The target was the helicase ATP-binding domain of human eukaryotic initiation factor 4A-III, a core component of the exon junction complex. Its site was a mostly helical surface with adjoining loops, approached by a 64-residue minibinder.

Target sequence: IKQIIKGRDVIAQSQSGTGKTATFSISVLQCLDIQVRETQALILAPTRELAVQIQKGLLALGDYMNVQCHACIGGTNVGEDIRKLDYGQHVVAGTPGRVFDMIRRRSLRTRAIKMLVLDEADEMLNKGFKEQIYDVYRYLPPATQVVLISATLPHEILEMTNKFMTDPIRI

Starting binder: GEEELFEELMEALRPVLERMKKINGKDPEKIVEAVMKFGEISFPELFKEDREEKKERIRRRLRQ

Predicted starting complex, target first:
């Protein structure tokens, strides 16, 4: 298990879909300023199931750290997302379309985000989320640390890393 | 192996555990249950066996 180095962009190539997710979750929790109830980490995943699993893992530890974490996923009541985001969440996990929808509505404010995690990035591209991922990225602060986790690194993923990252660590 | 993976996970969790102790320091069993839940969700193969042994190993680290 490799930990995400604070402040460095990371490309993690791994065939496992669950252990990699857990490793970055620890790093996400470590980077939060709990006293600031604003979104500081944003995690994009290809499926509702993975986004919920990420949220559950984060909350397993985060509930005991006073961390607020919400899963913004498609196919659910938008009003719940709006209410949770208005309340204030330290971490948001979700699918790209719903996350971007919440950003466009200004329900998800991006000004305090310092970490973006792209989990199963090759699968997100296979599901047609490329444009939505780029749209989300455009709203993030320039200094946002980017962590990309993918089983494969096809040309489109490498293009994304070149656009989103500076001198990334490869693991 | 599996033993080294568990130890690496515990070392990665150390800063998080220290923050949890500062917030919830009166009830170490809550921290143990939180770590077990995290492990069962996030590392299901690693945490599928020896639940009580893993809980005791976590307790020992909290006492350090």
């Amino acid at each position: 298990i490799k930990q995400i180095i604070k402040g460095r962009d990371v490309i993690a190539q791994s065939q496992s879909g669950t252990g990699k997710t857990a490793t970055f979750s620890i790093s996400v929790l470590q980077c939060l300023d709990i006293q600031v109830r604003e979104t500081q980490a944003l995690i994009l995943a290809p499926t509702r199931e993975l986004a919920v699993q990420i949220q559950k893992g984060l909350l397993a530890l985060g509930d005991y750290m006073n961390v607020q974490c919400h899963a913004c996923i498609g196919g659910t009541n938008v009003g719940e997302d709006i209410r949770k985001l208005d309340y204030g969440q330290h971490v948001v996990a979700g699918t790209p379309g719903r996350v971007f929808d919440m950003i466009r509505r200004r329900s998800l404010r991006t000004r305090a985000i310092k970490m973006l995690v792209l989990d199963e990035a090759d699968e997100m591209l296979n599901k047609g989320f490329k444009e939505q991922i780029y749209d989300v990225y455009r709203y993030l602060p320039p200094a946002t640390q980017v962590v990309l986790i993918s089983a494969t690194l096809p040309h489109e993923i490498l293009e994304m890393t070149n656009k989103f990252m500076t001198d990334p660590i490869r693991i | 192996g599996e033993e080294e993976l568990f130890e690496e996970l515990m070392e990665a969790l150390r800063p998080v555990l220290e923050r949890m102790k500062k917030i919830n320091g009166k009830d170490p069993e809550k921290i143990v249950e939180a770590v077990m839940k995290f492990g069962e969700i996030s590392f299901p193969e690693l945490f599928k066996e020896d639940r009580e042994e893993k809980k005791e190993r976590i307790r020992r680290r909290l006492r350090q």

Every structure and binding outcome here was computed rather than measured. Swaps were always made in the binder, and each trial was compared with the parent sequence, meaning the best design up to that point.

## Trial 1: positions 12, 24 and 30

I'd call glutamine in place of Ala12, tryptophan in place of Asn24 and phenylalanine in place of Lys30 neutral for predicted binding. Loop residue 24 and second-helix residue 30 kept their contacts with target Tyr64. In the first helix, Gln12 gained a hydrogen bond to the backbone of target Ile1, but binder Arg19 lost its bonds to the target backbone, so gains and losses may have cancelled. The parent sequence stayed.

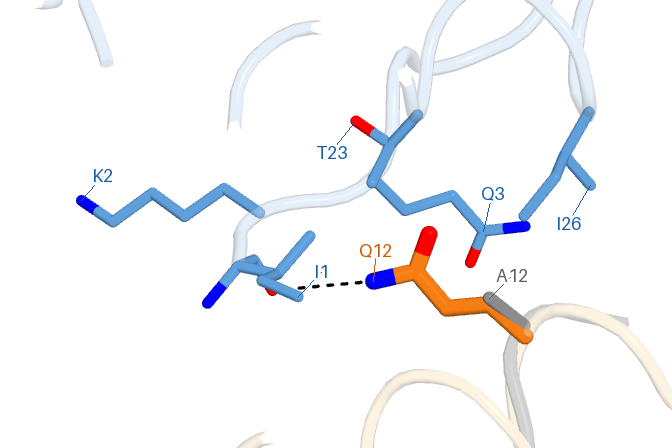
Glutamine (orange) in place of Ala12 (gray), with target residues including Ile1, Gln3 and Ile26 in blue. Here and below, any dashes link polar atoms that lie close in one sampled model; the text follows the consensus of the predictions, so the two can differ.

## Trial 2: positions 24 and 37

With leucine in place of Asn24 and tryptophan in place of Lys37, predicted recognition was poorer than in the parent sequence. Leu24 still lay against target Tyr64, but its hydrocarbon side chain could not reproduce asparagine's hydrogen bond. In the second helix, Trp37 only grazed target Ala60, where lysine had rested. Either loss could have mattered.

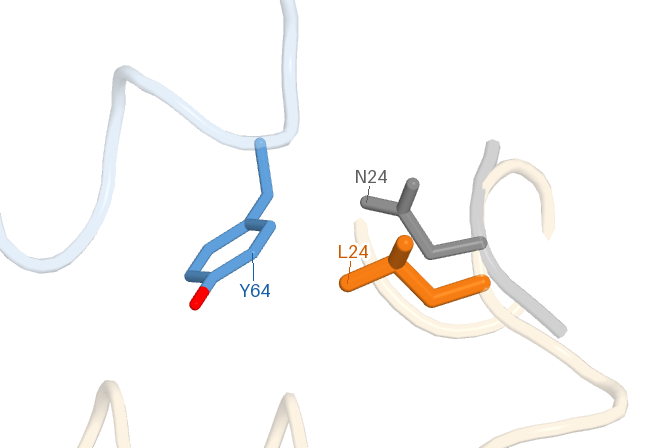
Leucine in place of Asn24, with target Tyr64.

## Trial 3: positions 5 and 8

As for isoleucine in place of both Leu5 and Glu8, the binder ended up binding worse in the prediction. Early in the first helix, position 5 lost its hold on target Ile1, while position 8 traded a hydrogen bond to that residue's backbone for nonpolar contact. Isoleucine's lower helix propensity may also have contributed.

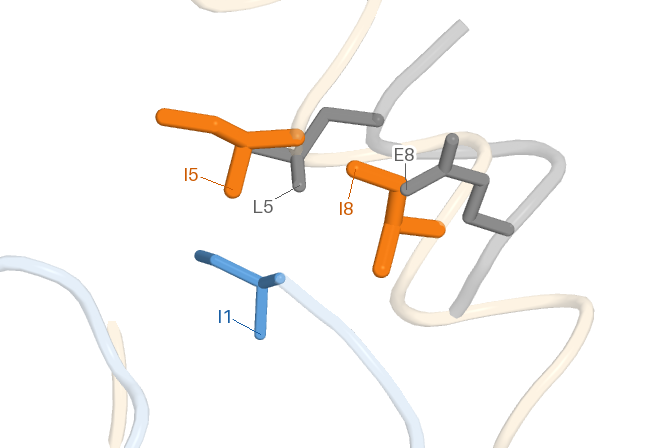
Isoleucine in place of Leu5 and Glu8, with target Ile1.

## Trial 4: positions 30 and 37

I'd call tyrosine in place of Lys30 plus tryptophan in place of Lys37 a predicted loser by a wide margin. These second-helix lysines had leaned on target Tyr64 and Ala60, respectively. The variant could not be placed reliably on the target, leaving no new contacts to explain the drop.

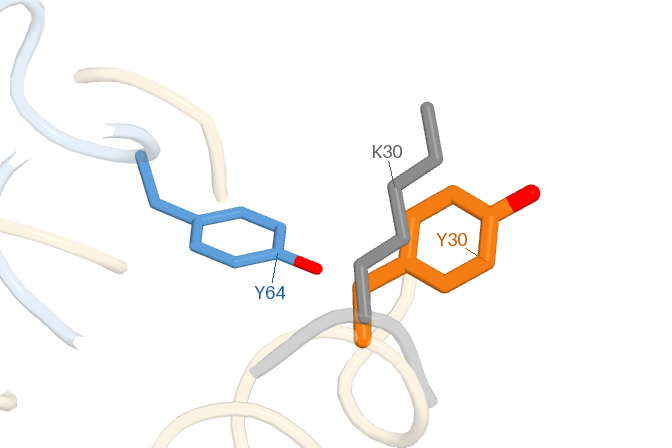
Tyrosine in place of Lys30, with target Tyr64.

## Trial 5: positions 35, 43 and 44

With tyrosine in place of Val35, methionine in place of Phe43 and serine in place of Pro44, modelled recognition was far poorer. Phe43, in the loop after the second helix, had covered target Ile1, Gly19 and Ala22, whereas Val35 and Pro44 had little or no target contact. The new binding arrangement was too uncertain to single out a cause.

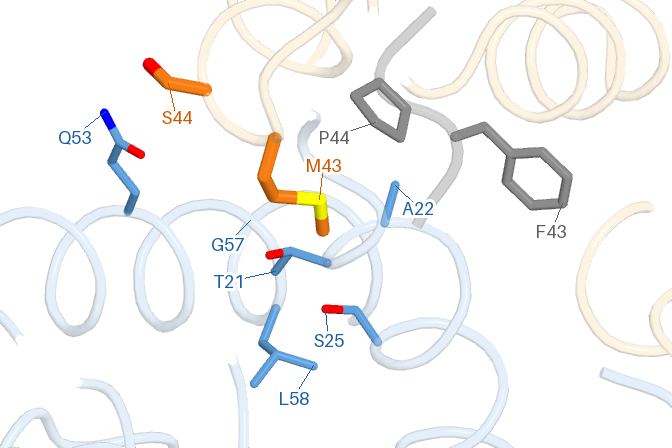
Methionine in place of Phe43 and serine in place of Pro44, the old binder overlaid on the new pose, with target Thr21, Ala22 and Gly57.

## Trial 6: positions 16 and 24

As for leucine in place of Val16 and methionine in place of Asn24, the binder was predicted to bind better. From the first helix, valine had reached only target Met65, while the longer leucine also met Ile26, Leu29 and Gln30. Met24 stayed against target Tyr64 without the old hydrogen bond. Fuller coverage of this largely hydrophobic patch plausibly helped, though neither swap was tested alone. Both entered the parent sequence.

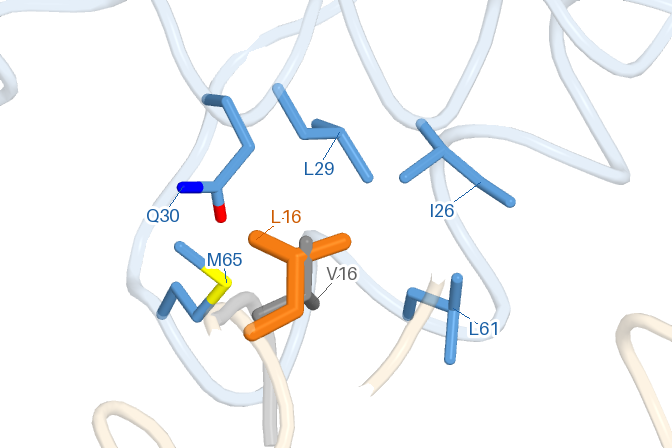
Leucine in place of Val16, with target Ile26, Leu29, Gln30 and Met65.

## Trial 7: positions 16 and 41

I'd call threonine in place of Leu16 with histidine in place of Ile41 a loser for predicted binding. The smaller, polar Thr16 retained only target Met65. In the second helix, His41 kept isoleucine's contacts with target Lys56 and Gly57 and hydrogen-bonded to the backbones of target Gln53 and Gly57. That apparently could not make up for the lost hydrophobic packing.

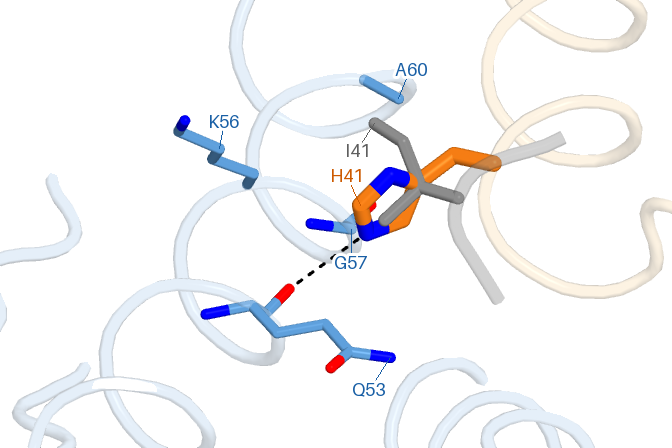
Histidine in place of Ile41, with target Gln53, Lys56 and Gly57.

## Trial 8: positions 9 and 13

In the variant with tyrosine in place of both Leu9 and Leu13, computed recognition was far poorer. These first-helix leucines had sat against target Ile1 and Ile26, respectively. No trustworthy complex emerged, so it is only a guess that bulky rings with polar tips fitted badly there.

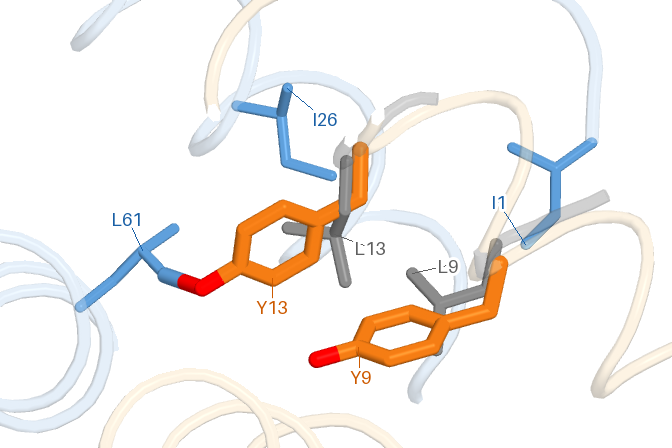
Tyrosine in place of Leu9 and Leu13, with target Ile1, Ile26 and Leu61.

## Trial 9: positions 16 and 34

As for tyrosine in place of Leu16 and tryptophan in place of Ala34, expected binding ended up much worse. Leu16 had filled the patch around target Leu29, and little Ala34, on the second helix, had sat against target Tyr64. Enlarging both may have crowded the interface, but the modelled placement was too doubtful to show it.

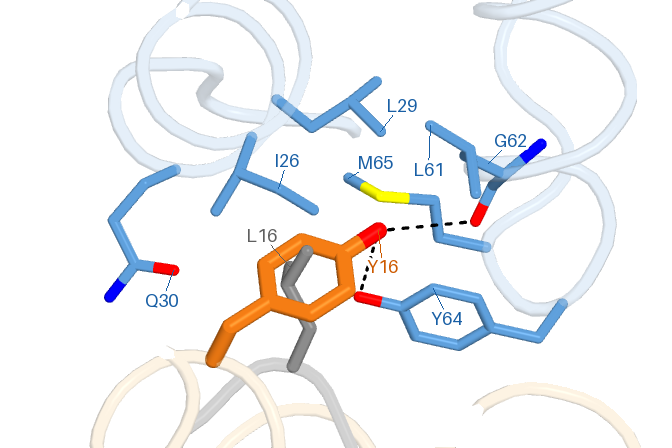
Tyrosine in place of Leu16, with target Ile26, Leu29, Leu61 and Met65.

## Trial 10: positions 16 and 20

I'd call tyrosine in place of Leu16 with phenylalanine in place of Met20 a predicted loser. Tyr16 gave up target Ile26 and Gln30 and hydrogen-bonded to the backbone of target Leu61. A helical turn away, Phe20 added target Leu61 to methionine's partners, Tyr64 and Met65. Binder Phe38 also lost target Ile26, so uncovering that residue may have outweighed the gains.

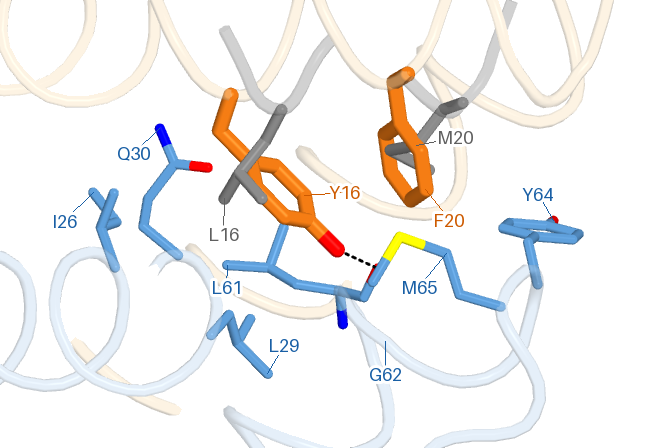
Tyrosine in place of Leu16 and phenylalanine in place of Met20, with target Ile26, Leu61, Tyr64 and Met65.

## Trial 11: positions 8, 23 and 30

With methionine in place of Glu8 and tryptophan in place of both Ile23 and Lys30, predicted recognition fell far below that of the parent sequence. Met8 lost the hydrogen bond to target Ile1. Trp23, late in the first helix, reached target Tyr64 as well as Met65, while position 30 remained marginal. Binder Leu16 shifted from target Ile26, Leu29 and Gln30 toward Leu61 and Tyr64, suggesting a displaced helix.

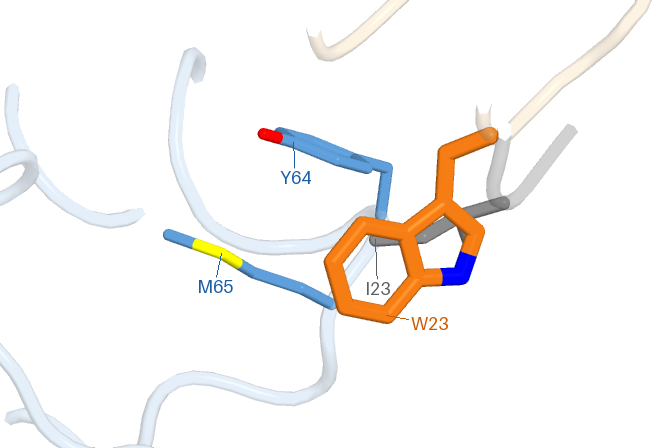
Tryptophan in place of Ile23, with target Tyr64 and Met65.

## Trial 12: positions 2 and 16

As for serine in place of Glu2 and isoleucine in place of Leu16, the binder was expected to bind about as well as before. Position 2 made no lasting target contact either way. Ile16 retained target Ile26, Leu29, Gln30 and Met65, consistent with its leucine-like size and chemistry. Neither swap was adopted here.

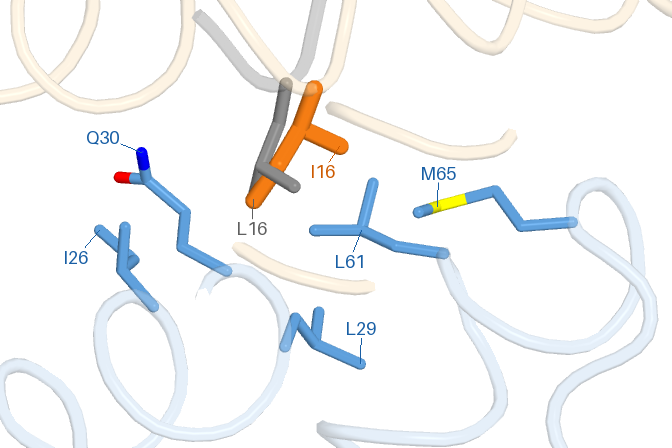
Isoleucine in place of Leu16, with target Ile26, Leu29, Gln30 and Met65.

## Trial 13: positions 9 and 20

I'd call methionine in place of Leu9 plus tryptophan in place of Met20 a loser for modelled binding. Met9 merely brushed target Ile1, which leucine had held. Trp20 kept target Met65 but exchanged Tyr64 for Leu61 and Gly62. Binder Leu16 lost much of its packing, perhaps because the large indole propped the helix away.

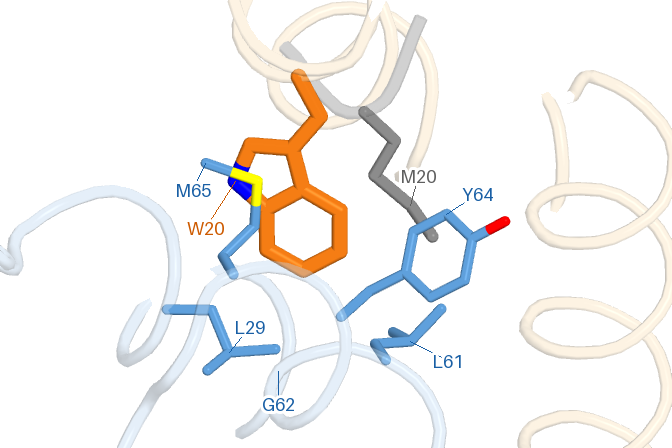
Tryptophan in place of Met20, with target Leu61, Gly62, Tyr64 and Met65.

## Trial 14: positions 16 and 20

With isoleucine in place of Leu16 and leucine in place of Met20, predicted recognition improved, and both swaps joined the parent sequence. The contacts did not explain why: position 16 lost target Ile26 and position 20 lost target Tyr64, although binder Arg19 regained target Met65. Since Ile16 had appeared in a neutral variant, I suspect Leu20 or the pairing, perhaps because leucine is less flexible than methionine.

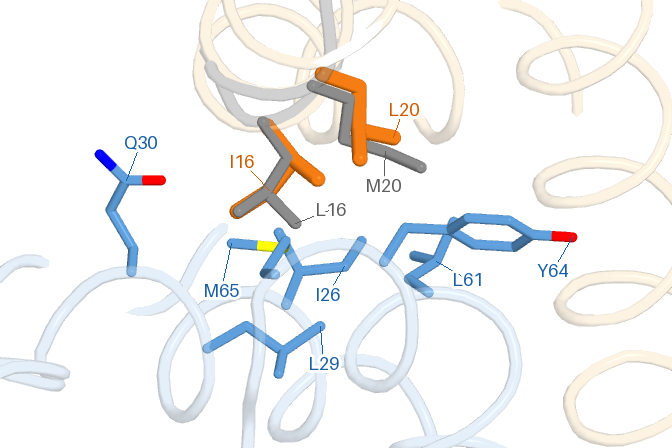
Isoleucine in place of Leu16 and leucine in place of Met20, with target Leu29, Gln30, Tyr64 and Met65.

## Trial 15: positions 13 and 20

As for phenylalanine in place of Leu13 and isoleucine in place of Leu20, computed binding ended up far worse. Phe13 kept target Ile26 and added Leu61, while Ile20 kept target Met65 and added Tyr64, so local contacts offered little explanation. Binder Leu5, Ala12 and Arg19 all lost packing, which might reflect a poorer seat for the first helix.

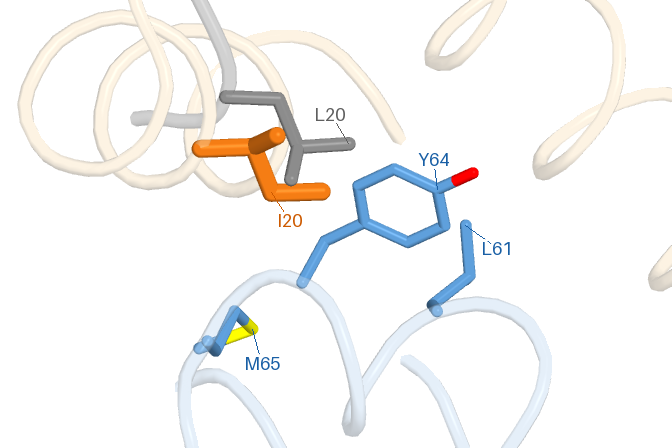
Isoleucine in place of Leu20, with target Leu61, Tyr64 and Met65.

## Trial 16: positions 20 and 42

I'd call phenylalanine in place of Leu20 with valine in place of Ser42 neutral for predicted binding. Phe20 extended beyond target Met65 to Leu61 and Tyr64. At the end of the second helix, Val42 settled on target Thr21 and Ala22, where serine had made little contact. Losses at binder Leu5, Ala12 and Ile16 may have offset this, and the parent sequence stood.

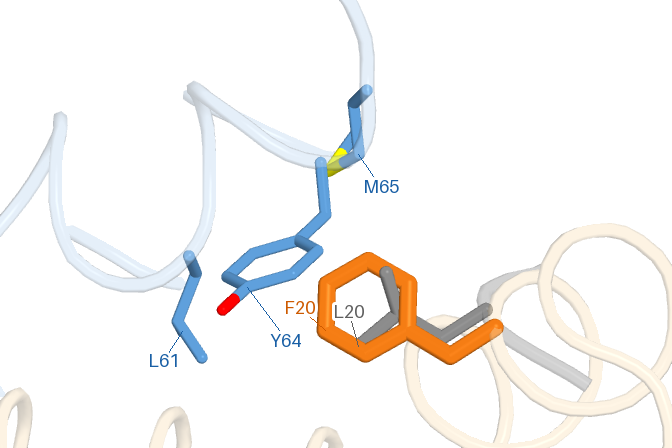
Phenylalanine in place of Leu20, with target Leu61, Tyr64 and Met65.

## Trial 17: positions 5, 42 and 43

With glutamate in place of Leu5, threonine in place of Ser42 and methionine in place of Phe43, modelled recognition improved, and all were kept. Glu5 largely let go of target Ile1. Thr42, a methyl group larger than serine, nestled against target Thr21 and Ala22, while Met43 preserved contact with target Ile1, Gly19 and Ala22 but not Thr23. A snugger fit around target Ala22 seemed plausible, though no single swap could take the credit.

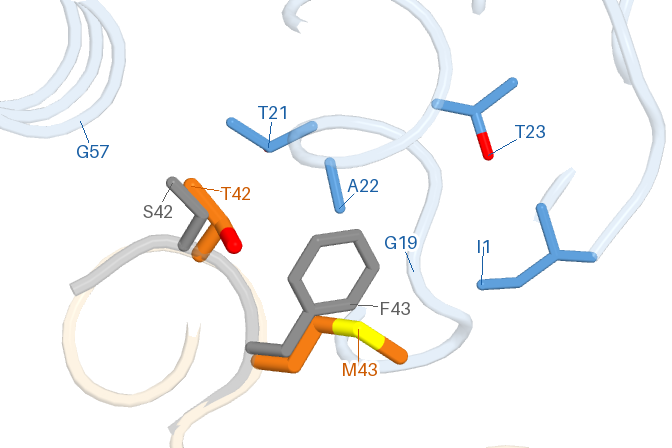
Threonine in place of Ser42 and methionine in place of Phe43, with target Ile1, Gly19, Thr21 and Ala22.

## What this target wanted

Trial 17 gave the best design, predicted to bind far better than the start. It carried the new residues Glu5, Ile16, Leu20, Met24, Thr42 and Met43.

Final binder: GEEEEFEELMEALRPILERLKKIMGKDPEKIVEAVMKFGEITMPELFKEDREEKKERIRRRLRQ

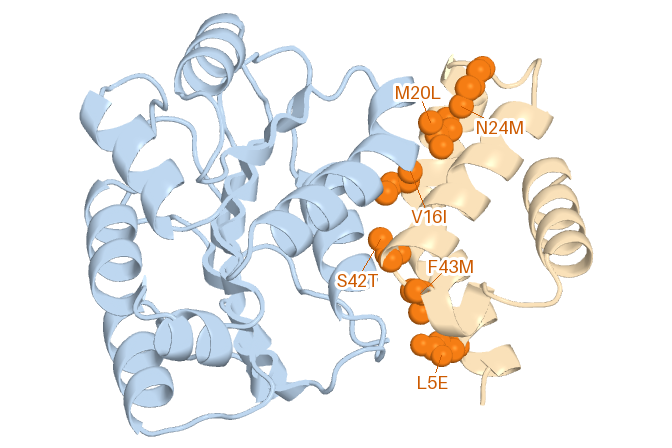
The final complex, with the target pale blue, the binder pale orange and side chains that differ from the start as orange spheres.

The predictions favored medium-sized aliphatic side chains along the binder's first helix: Leu9 on target Ile1, Leu13 on target Ile26, leucine or isoleucine at 16 across target Ile26, Leu29 and Gln30, and Leu20 and Ile23 on target Met65. Binder Met24 and the small Ala34 lay against target Tyr64, and Glu8 supplied a hydrogen bond to the backbone of target Ile1.

On the second helix, the favored design kept Lys37 against target Ala60, the broad Phe38 ring between target Ala22, Ile26 and Leu61, and Ile41 against target Lys56 and Gly57. Phe38 was never swapped, so its importance was inferred from contacts alone. A small branched residue at 42 and a hydrophobic one at 43 covered the area around target Ala22.

What the predictions mostly disfavored was added aromatic bulk: no variant introducing tryptophan, tyrosine or phenylalanine improved, and many fell sharply. Variants that removed Glu8 or put a polar group at 16 also fared worse. Because swaps came in groups, these were trends rather than rules for single residues, but they favored modest adjustments to hydrophobic fit over larger side chains that simply touched more of the target.